Interviewer: The target is a bacterial ASCH domain-containing protein, with this sequence: MKQATSPSVWWFEKNKEELPKVGDIAIVTDWNGNPKAIIRTTKVEIVKYKDITPEYAQLEGEGNKTLEYWKKVHWDYYTEEMNKFGEKPNEEMKIVCEYFETIW

The starting binder is a nanobody, numbered sequentially along its chain: QVQLVESGGGLVQAGGSLRLSCAASGSIANADRLGWYRQAPGKQRELVAAIDRDLILRYADSVKGRFTLSRDNAKNTVYLQMNSLKPEDTAVYYCNVFSTGNYWGQGTQVTVSS

Structure prediction before any mutation:
Amino acid sequence: MKQATSPSVWWFEKNKEELPKVGDIAIVTDWNGNPKAIIRTTKVEIVKYKDITPEYAQLEGEGNKTLEYWKKVHWDYYTEEMNKFGEKPNEEMKIVCEYFETIW
Amino acid sequence: QVQLVESGGGLVQAGGSLRLSCAASGSIANADRLGWYRQAPGKQRELVAAIDRDLILRYADSVKGRFTLSRDNAKNTVYLQMNSLKPEDTAVYYCNVFSTGNYWGQGTQVTVSS
Repeated sequence: MKQATSPSVWWFEKNKEELPKVGDIAIVTDWNGNPKAIIRTTKVEIVKYKDITPEYAQLEGEGNKTLEYWKKVHWDYYTEEMNKFGEKPNEEMKIVCEYFETIW
Repeated sequence: QVQLVESGGGLVQAGGSLRLSCAASGSIANADRLGWYRQAPGKQRELVAAIDRDLILRYADSVKGRFTLSRDNAKNTVYLQMNSLKPEDTAVYYCNVFSTGNYWGQGTQVTVSS
């Protein structure tokens, strides 16, 4: 089960959004928009892309849960979002590691 | 290229309701994020409600329980149902879709009178 999400600090700065905070509540839906779960943010860490660990990649649970897969998918994702502003990702960029637990 | 057109704004008395619509010229089914932001005079634009690619739906604390984000992928339309409106909800509301690009509508004015 997915237990974290990894937006970039760059995203929050570009969209002028506050970073997530411990205790934040969100709703997980199905593809049709029906509520399926309620999650609560349990920890927020700012980690450089190059410092993301295999343990974190497994916790987030993307694909085969490896760091190699995590890095490929996220590099492509950050590249797509940043290129729209004429910018590029780099190994030192800051990632918001938002951890959460299912509470309902 | 996707164009977004908001509608449904207007003047309403406190306690009233409005439903905002955002018609997209292209598919929204695979958006990485979509939702609504607002900007009041003299303030920075702030998140109102959004759903991301992980299907995580977030609301600003100030609107929880009063506003509902929804979408109709077949119609490429995003909605915001706003209930129990307060004067502090007065703002220009913007539709946002992050997909093949980061797309924004032109905004629709919501004015809540006391």

Where do they meet?

Designer: The binder's CDR2 lies along a target strand, pairing backbones with I27 and T29. CDR1 and CDR3 face helical target residues, including W11, Y77, E81 and K84. All structures and binding effects here come from computation, not measurement.

Interviewer: Each step modifies the best design so far, the parent. What happens with L55G and L57I in CDR2?

Designer: Predicted affinity falls sharply. In the parent, these leucines make the backbone hydrogen bonds to target T29 and I27, while their side chains cover I27, T29, D30 and W31. The variant has no reliable pose. Glycine removes a side chain and isoleucine branches nearer the backbone, but their effects can't be separated.

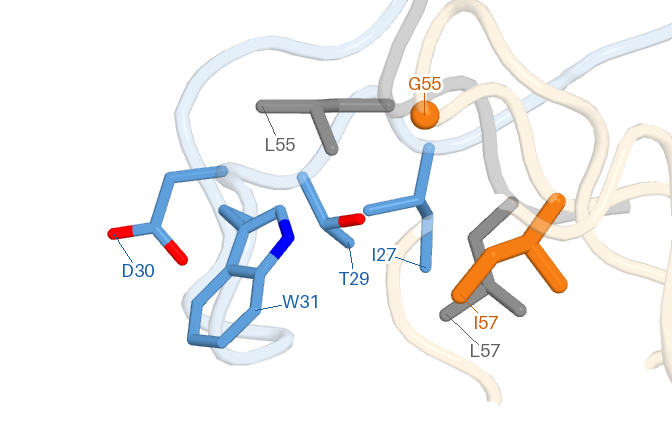
L55G and L57I beside target I27, T29, D30 and W31, with old side chains gray, new ones orange and target residues blue. The close-ups each come from a single predicted structure, whose polar contacts are dashed; only those that persist from model to model count as bonds in the text.

Interviewer: And L57M alone?

Designer: It underperforms in silico. Methionine keeps the backbone bond to target I27 and still rests against I27 and T29, so the contacts don't explain the drop. Leucine's shape may simply fit this strand better.

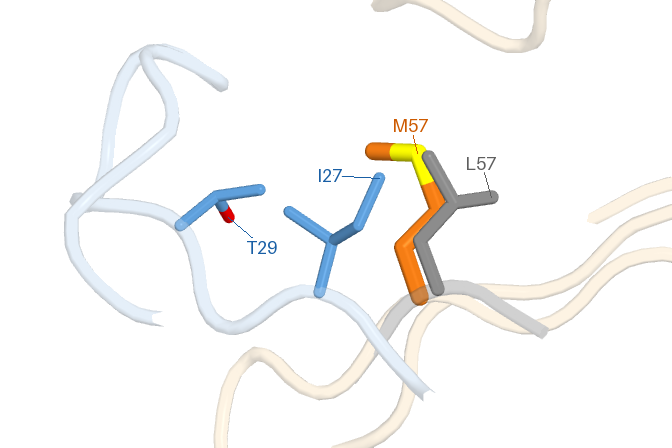
L57M with target I27 and T29.

Interviewer: What about L55F with L57F?

Designer: Predicted binding is greatly reduced, and no dependable pose emerges to replace the leucines' hold on the target strand. Phenylalanine is hydrophobic too, but rigid rings may be hard to accommodate where two backbones must meet closely. Either substitution could be responsible.

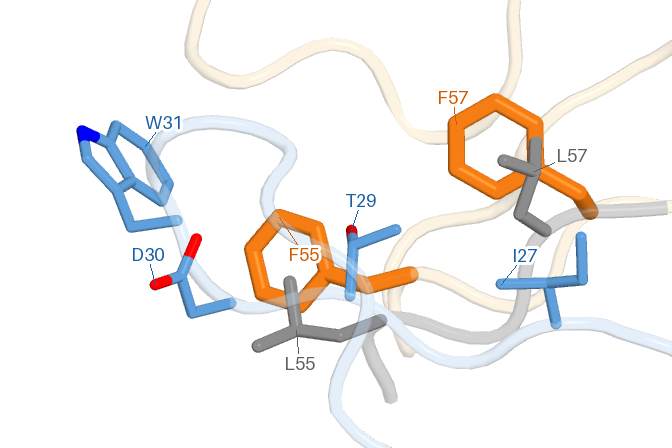
L55F and L57F with target I27, T29, D30 and W31.

Interviewer: How does D54G with L57Y fare in that loop?

Designer: The pair underperforms badly in silico. Binder D54 forms a salt bridge with target K2 and a hydrogen bond with T5, and glycine's lack of a side chain rules out that charge pairing. Tyrosine meanwhile brings a large ring to the strand. With the pose uncertain, neither can be singled out.

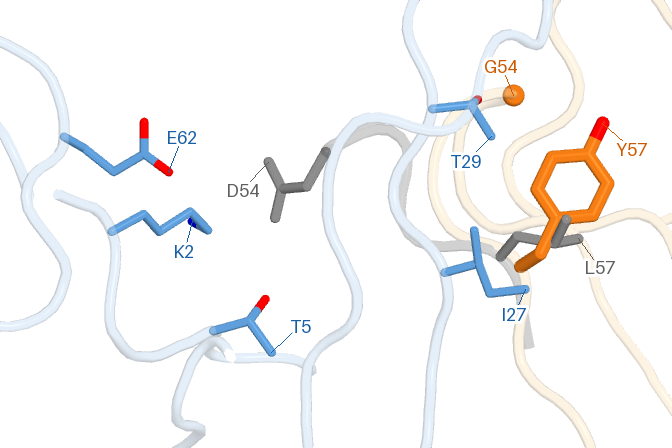
D54G and L57Y with target K2, T5, I27, T29 and E62.

Interviewer: What does R53L do, also in CDR2?

Designer: Predicted binding is essentially unchanged. The arginine leans on target Y77, whereas leucine finds no lasting partner. That contact appears to contribute little in this parent, which keeps R53.

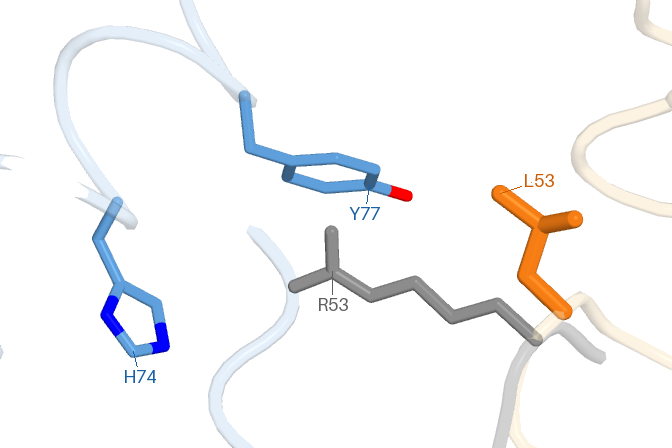
R53L with target H74 and Y77.

Interviewer: And D32N in CDR1?

Designer: Predicted affinity rises. The aspartate rests against target Y77, with its negative charge near that of E80. Asparagine is similar in size but neutral, and only grazes target Y77, E80 and K84. The likely benefit is relief of repulsion, since no strong contact appears. D32N is carried forward.

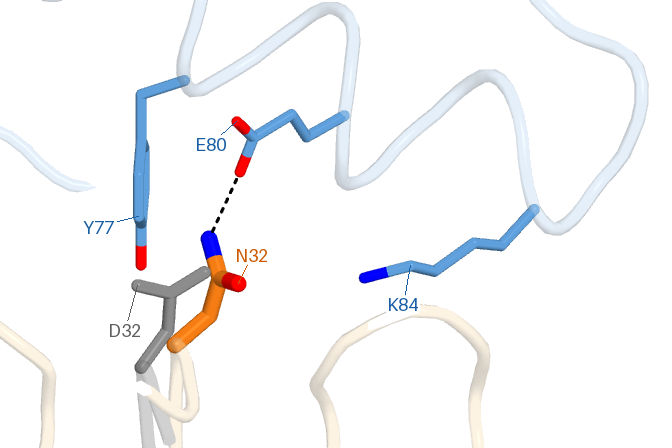
D32N with target Y77, E80 and K84.

Interviewer: Back in CDR2, what about R58N?

Designer: Predicted affinity drops steeply. Arginine makes a salt bridge with target E98, a strand residue. The shorter, uncharged asparagine loses it and merely brushes target A26. Because this substitution comes alone, it suggests that a long, positive side chain matters here.

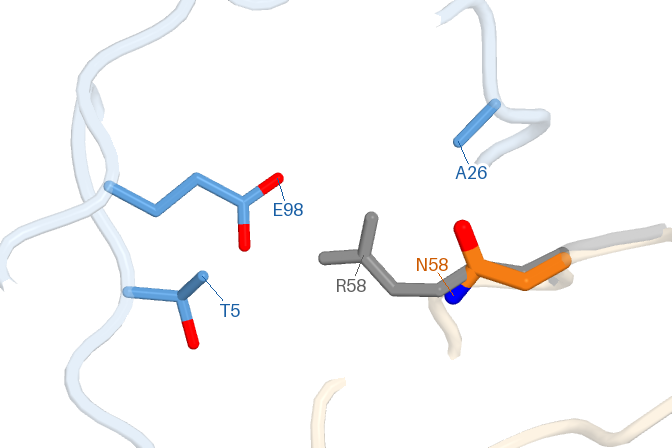
R58N with target T5, A26 and E98.

Interviewer: What comes of I56L in CDR2 with F98H in CDR3?

Designer: Together they underperform in silico. Leucine keeps isoleucine's contact with target I39 but trades T5 for V28. Histidine retains phenylalanine's contacts with target W11 and F85, gives up E81 and K84, and hydrogen-bonds to N15. Elsewhere, binder R58 gains contact with target A26, and binder K64 loses a hydrogen bond to the backbone of target I25. The decline can't be assigned to either substitution.

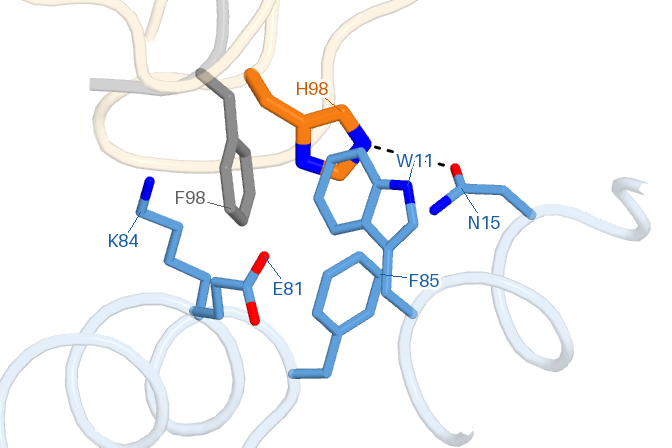
F98H with target W11, N15, E81, K84 and F85.

Interviewer: And I51T in CDR2 with F98S?

Designer: This pair outperforms the parent in silico. Threonine gives up isoleucine's contact with target T29. Serine replaces the ring's packing against target W11, E81, K84 and F85 with a hydrogen bond to K84. The bond from binder K64 to target I25 disappears here too. Smaller, polar side chains might let the loops settle more comfortably, but the contacts don't establish that, or which substitution helps. Both enter the parent.

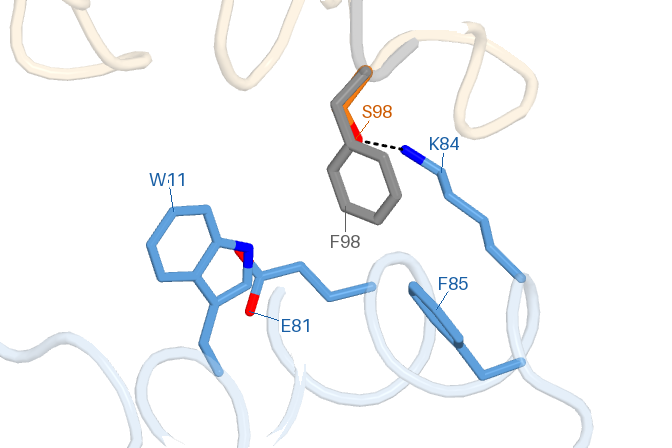
F98S with target W11, E81, K84 and F85.

Interviewer: What does S99R do in CDR3?

Designer: It performs about the same in silico. Serine's backbone hydrogen bond to target K84 goes, and arginine makes only glancing contact with E80. Opposite charges could attract there, but no salt bridge forms. The parent retains S99.

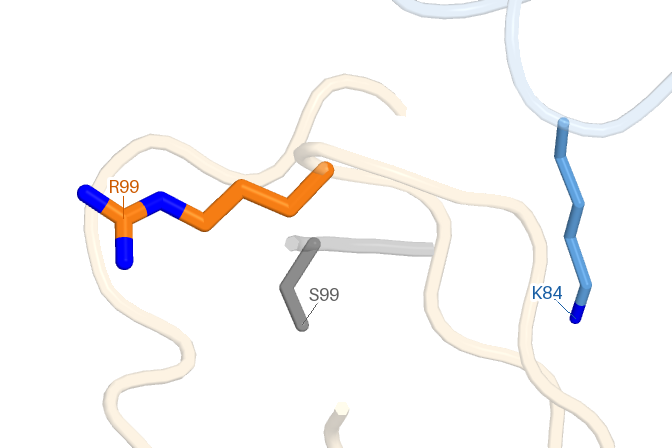
S99R with target K84.

Interviewer: How about I56N in CDR2?

Designer: Predicted binding is severely reduced. Isoleucine nestles against target T5, I39 and F100, while asparagine keeps only I39. Binder L55 gains a backbone hydrogen bond to target T29, and binder R58 reaches target A26, without making up the loss. A polar amide probably suits this largely hydrophobic patch poorly.

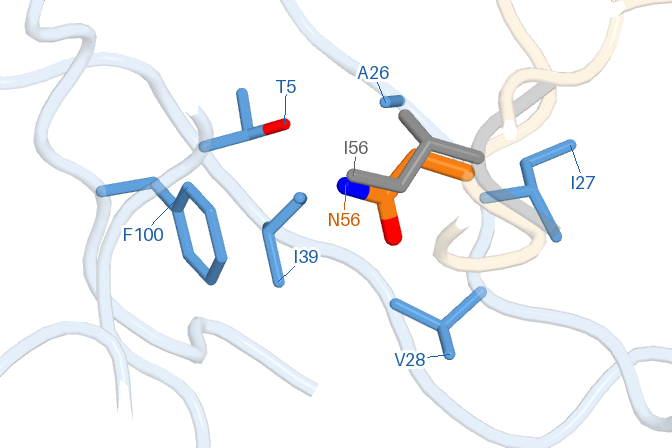
I56N with target T5, A26, I27, V28, I39 and F100.

Interviewer: What happens with R53F and R58H together?

Designer: They underperform by a wide margin in silico, with no trustworthy pose. The parent's R53 touches target Y77, and its R58 pairs with target E98. Histidine is shorter than arginine and mostly neutral, so losing that salt bridge is a plausible cause, as with R58N. Phenylalanine may contribute too.

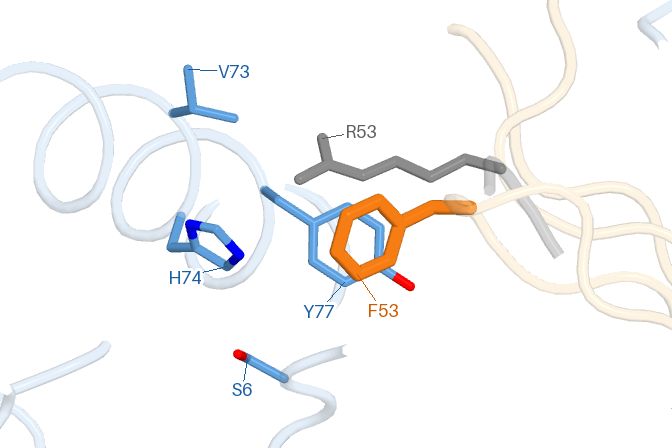
R53F with target S6, V73, H74 and Y77.

Interviewer: And R58Q with T100R in CDR3?

Designer: Again predicted affinity falls a long way, and the binder's placement is uncertain. Glutamine can't supply arginine's charge to target E98. Binder T100 only skims target K84, and arginine there could bring like charges together. The result fits a need for R58, though it doesn't isolate it.

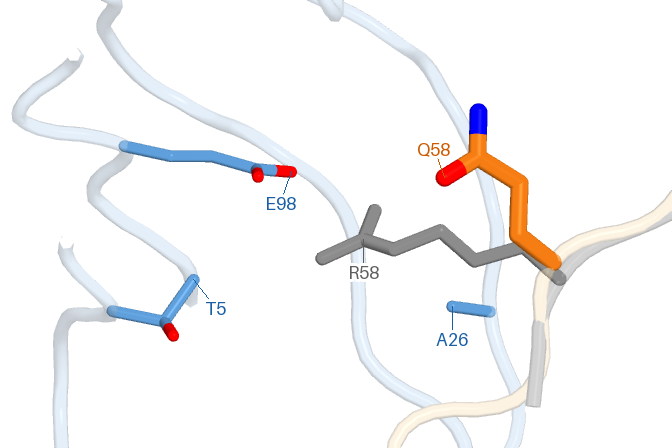
R58Q with target T5, A26 and E98, the variant laid onto the parent's pose.

Interviewer: What about R33K in CDR1?

Designer: Predicted binding is reduced. Lysine still lies against target W11 but loses arginine's salt bridge with E17. The hydrogen bonds from binder S98 and S99 to target K84 also vanish. Positive charge alone seems insufficient; arginine's longer reach and broad, flat tip may let it engage W11 and E17 at once.

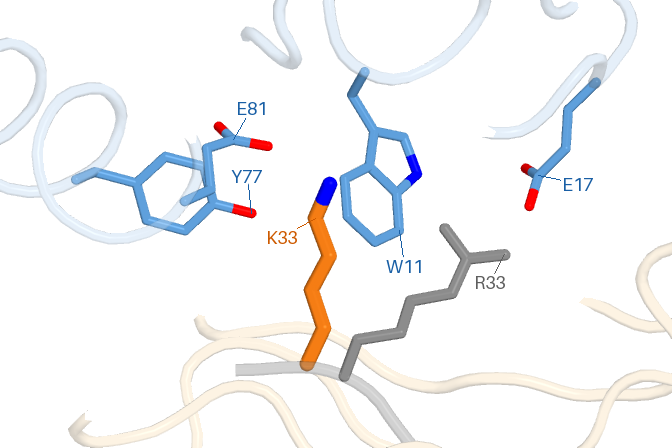
R33K with target W11, E17, Y77 and E81.

Interviewer: How does S99P fare in CDR3?

Designer: Predicted binding is improved. Proline sits against target E80, and the hydrogen bonds to target K84 from both the old serine's backbone and binder S98 are lost. Those bonds therefore look dispensable. Proline restricts the backbone, so it may hold the loop in a useful shape while adding some packing. The new parent includes it.

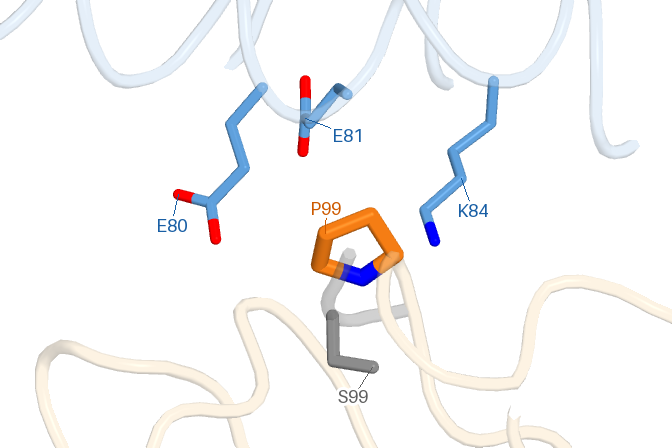
S99P with target E80, E81 and K84, the old binder laid onto the new pose.

Interviewer: And N102Q, further along CDR3?

Designer: Predicted affinity holds roughly level. Asparagine touches target F85, while the longer glutamine has no consistent contact. This looks like a peripheral interaction, and N102 stays.

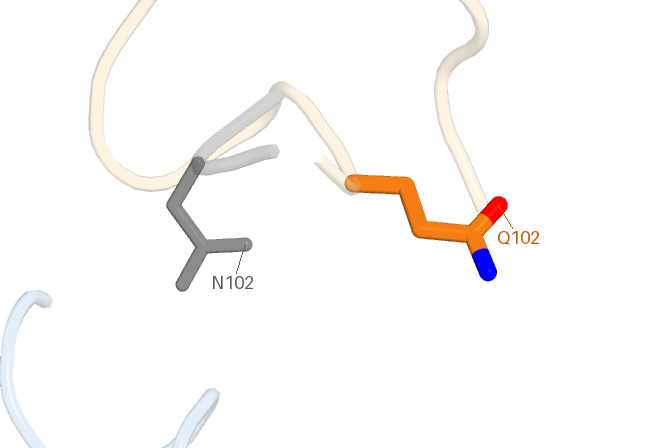
N102Q, the old binder laid onto the new pose, with no target residue near enough to draw.

Interviewer: What about N32S in CDR1 with D54E in CDR2?

Designer: The combination underperforms in silico. Serine loses asparagine's contact with target Y77. Glutamate preserves the salt bridge with target K2 and the hydrogen bond with T5, and remains near the acidic E60 and E62, but no longer packs against K2. Binder I56 also parts from target F100, and binder P99 from target E80. The fit seems looser, though either substitution could cause that.

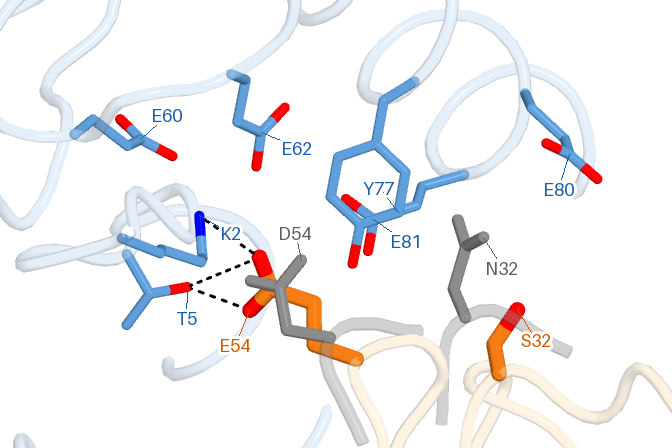
N32S and D54E with target K2, T5, E60, E62, Y77, E80 and E81.

Interviewer: Which design comes out best overall?

Designer: The one carrying D32N, I51T, F98S and S99P. It far outperforms the starting nanobody in silico, although confidence in its modelled interface is only moderate.

Its sequence is: QVQLVESGGGLVQAGGSLRLSCAASGSIANANRLGWYRQAPGKQRELVAATDRDLILRYADSVKGRFTLSRDNAKNTVYLQMNSLKPEDTAVYYCNVSPTGNYWGQGTQVTVSS

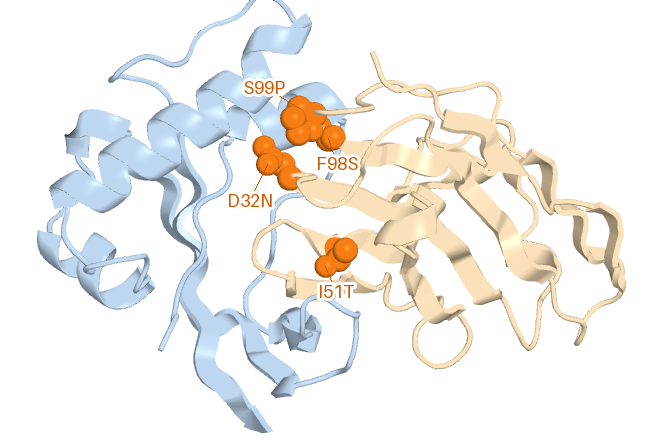
The final complex, with the target pale blue, the binder pale orange and side chains that differ from the start as orange spheres.

Interviewer: So what does this target want from a binder?

Designer: The predictions favor a CDR2 that pairs with the target strand at I27 and T29, with leucines at binder positions 55 and 57. The evidence for L57 is direct, while L55 changes only alongside it. Between them, hydrophobic I56 suits target I39 and F100. Arginine is favored at binder 58, for target E98, and at 33, for target W11 and E17. Binder D54 pairs with target K2 and T5, though its contribution is never isolated.

Facing the target helix around E80, the predictions favor neutral asparagine at binder 32 and proline at 99, with serine at 98 and threonine at 51 supported only as a pair. Binder 53 and 102 each tolerate a substitution, although R53 forms a salt bridge with target E80 in the final model.

The predictions argue against a negative charge at binder 32, a polar amide at 56, or replacing R33 or R58. Combinations that put glycine or aromatic rings at 54, 55 or 57 also fare badly, so the designs they favor leave the stretch from D54 to R58 intact.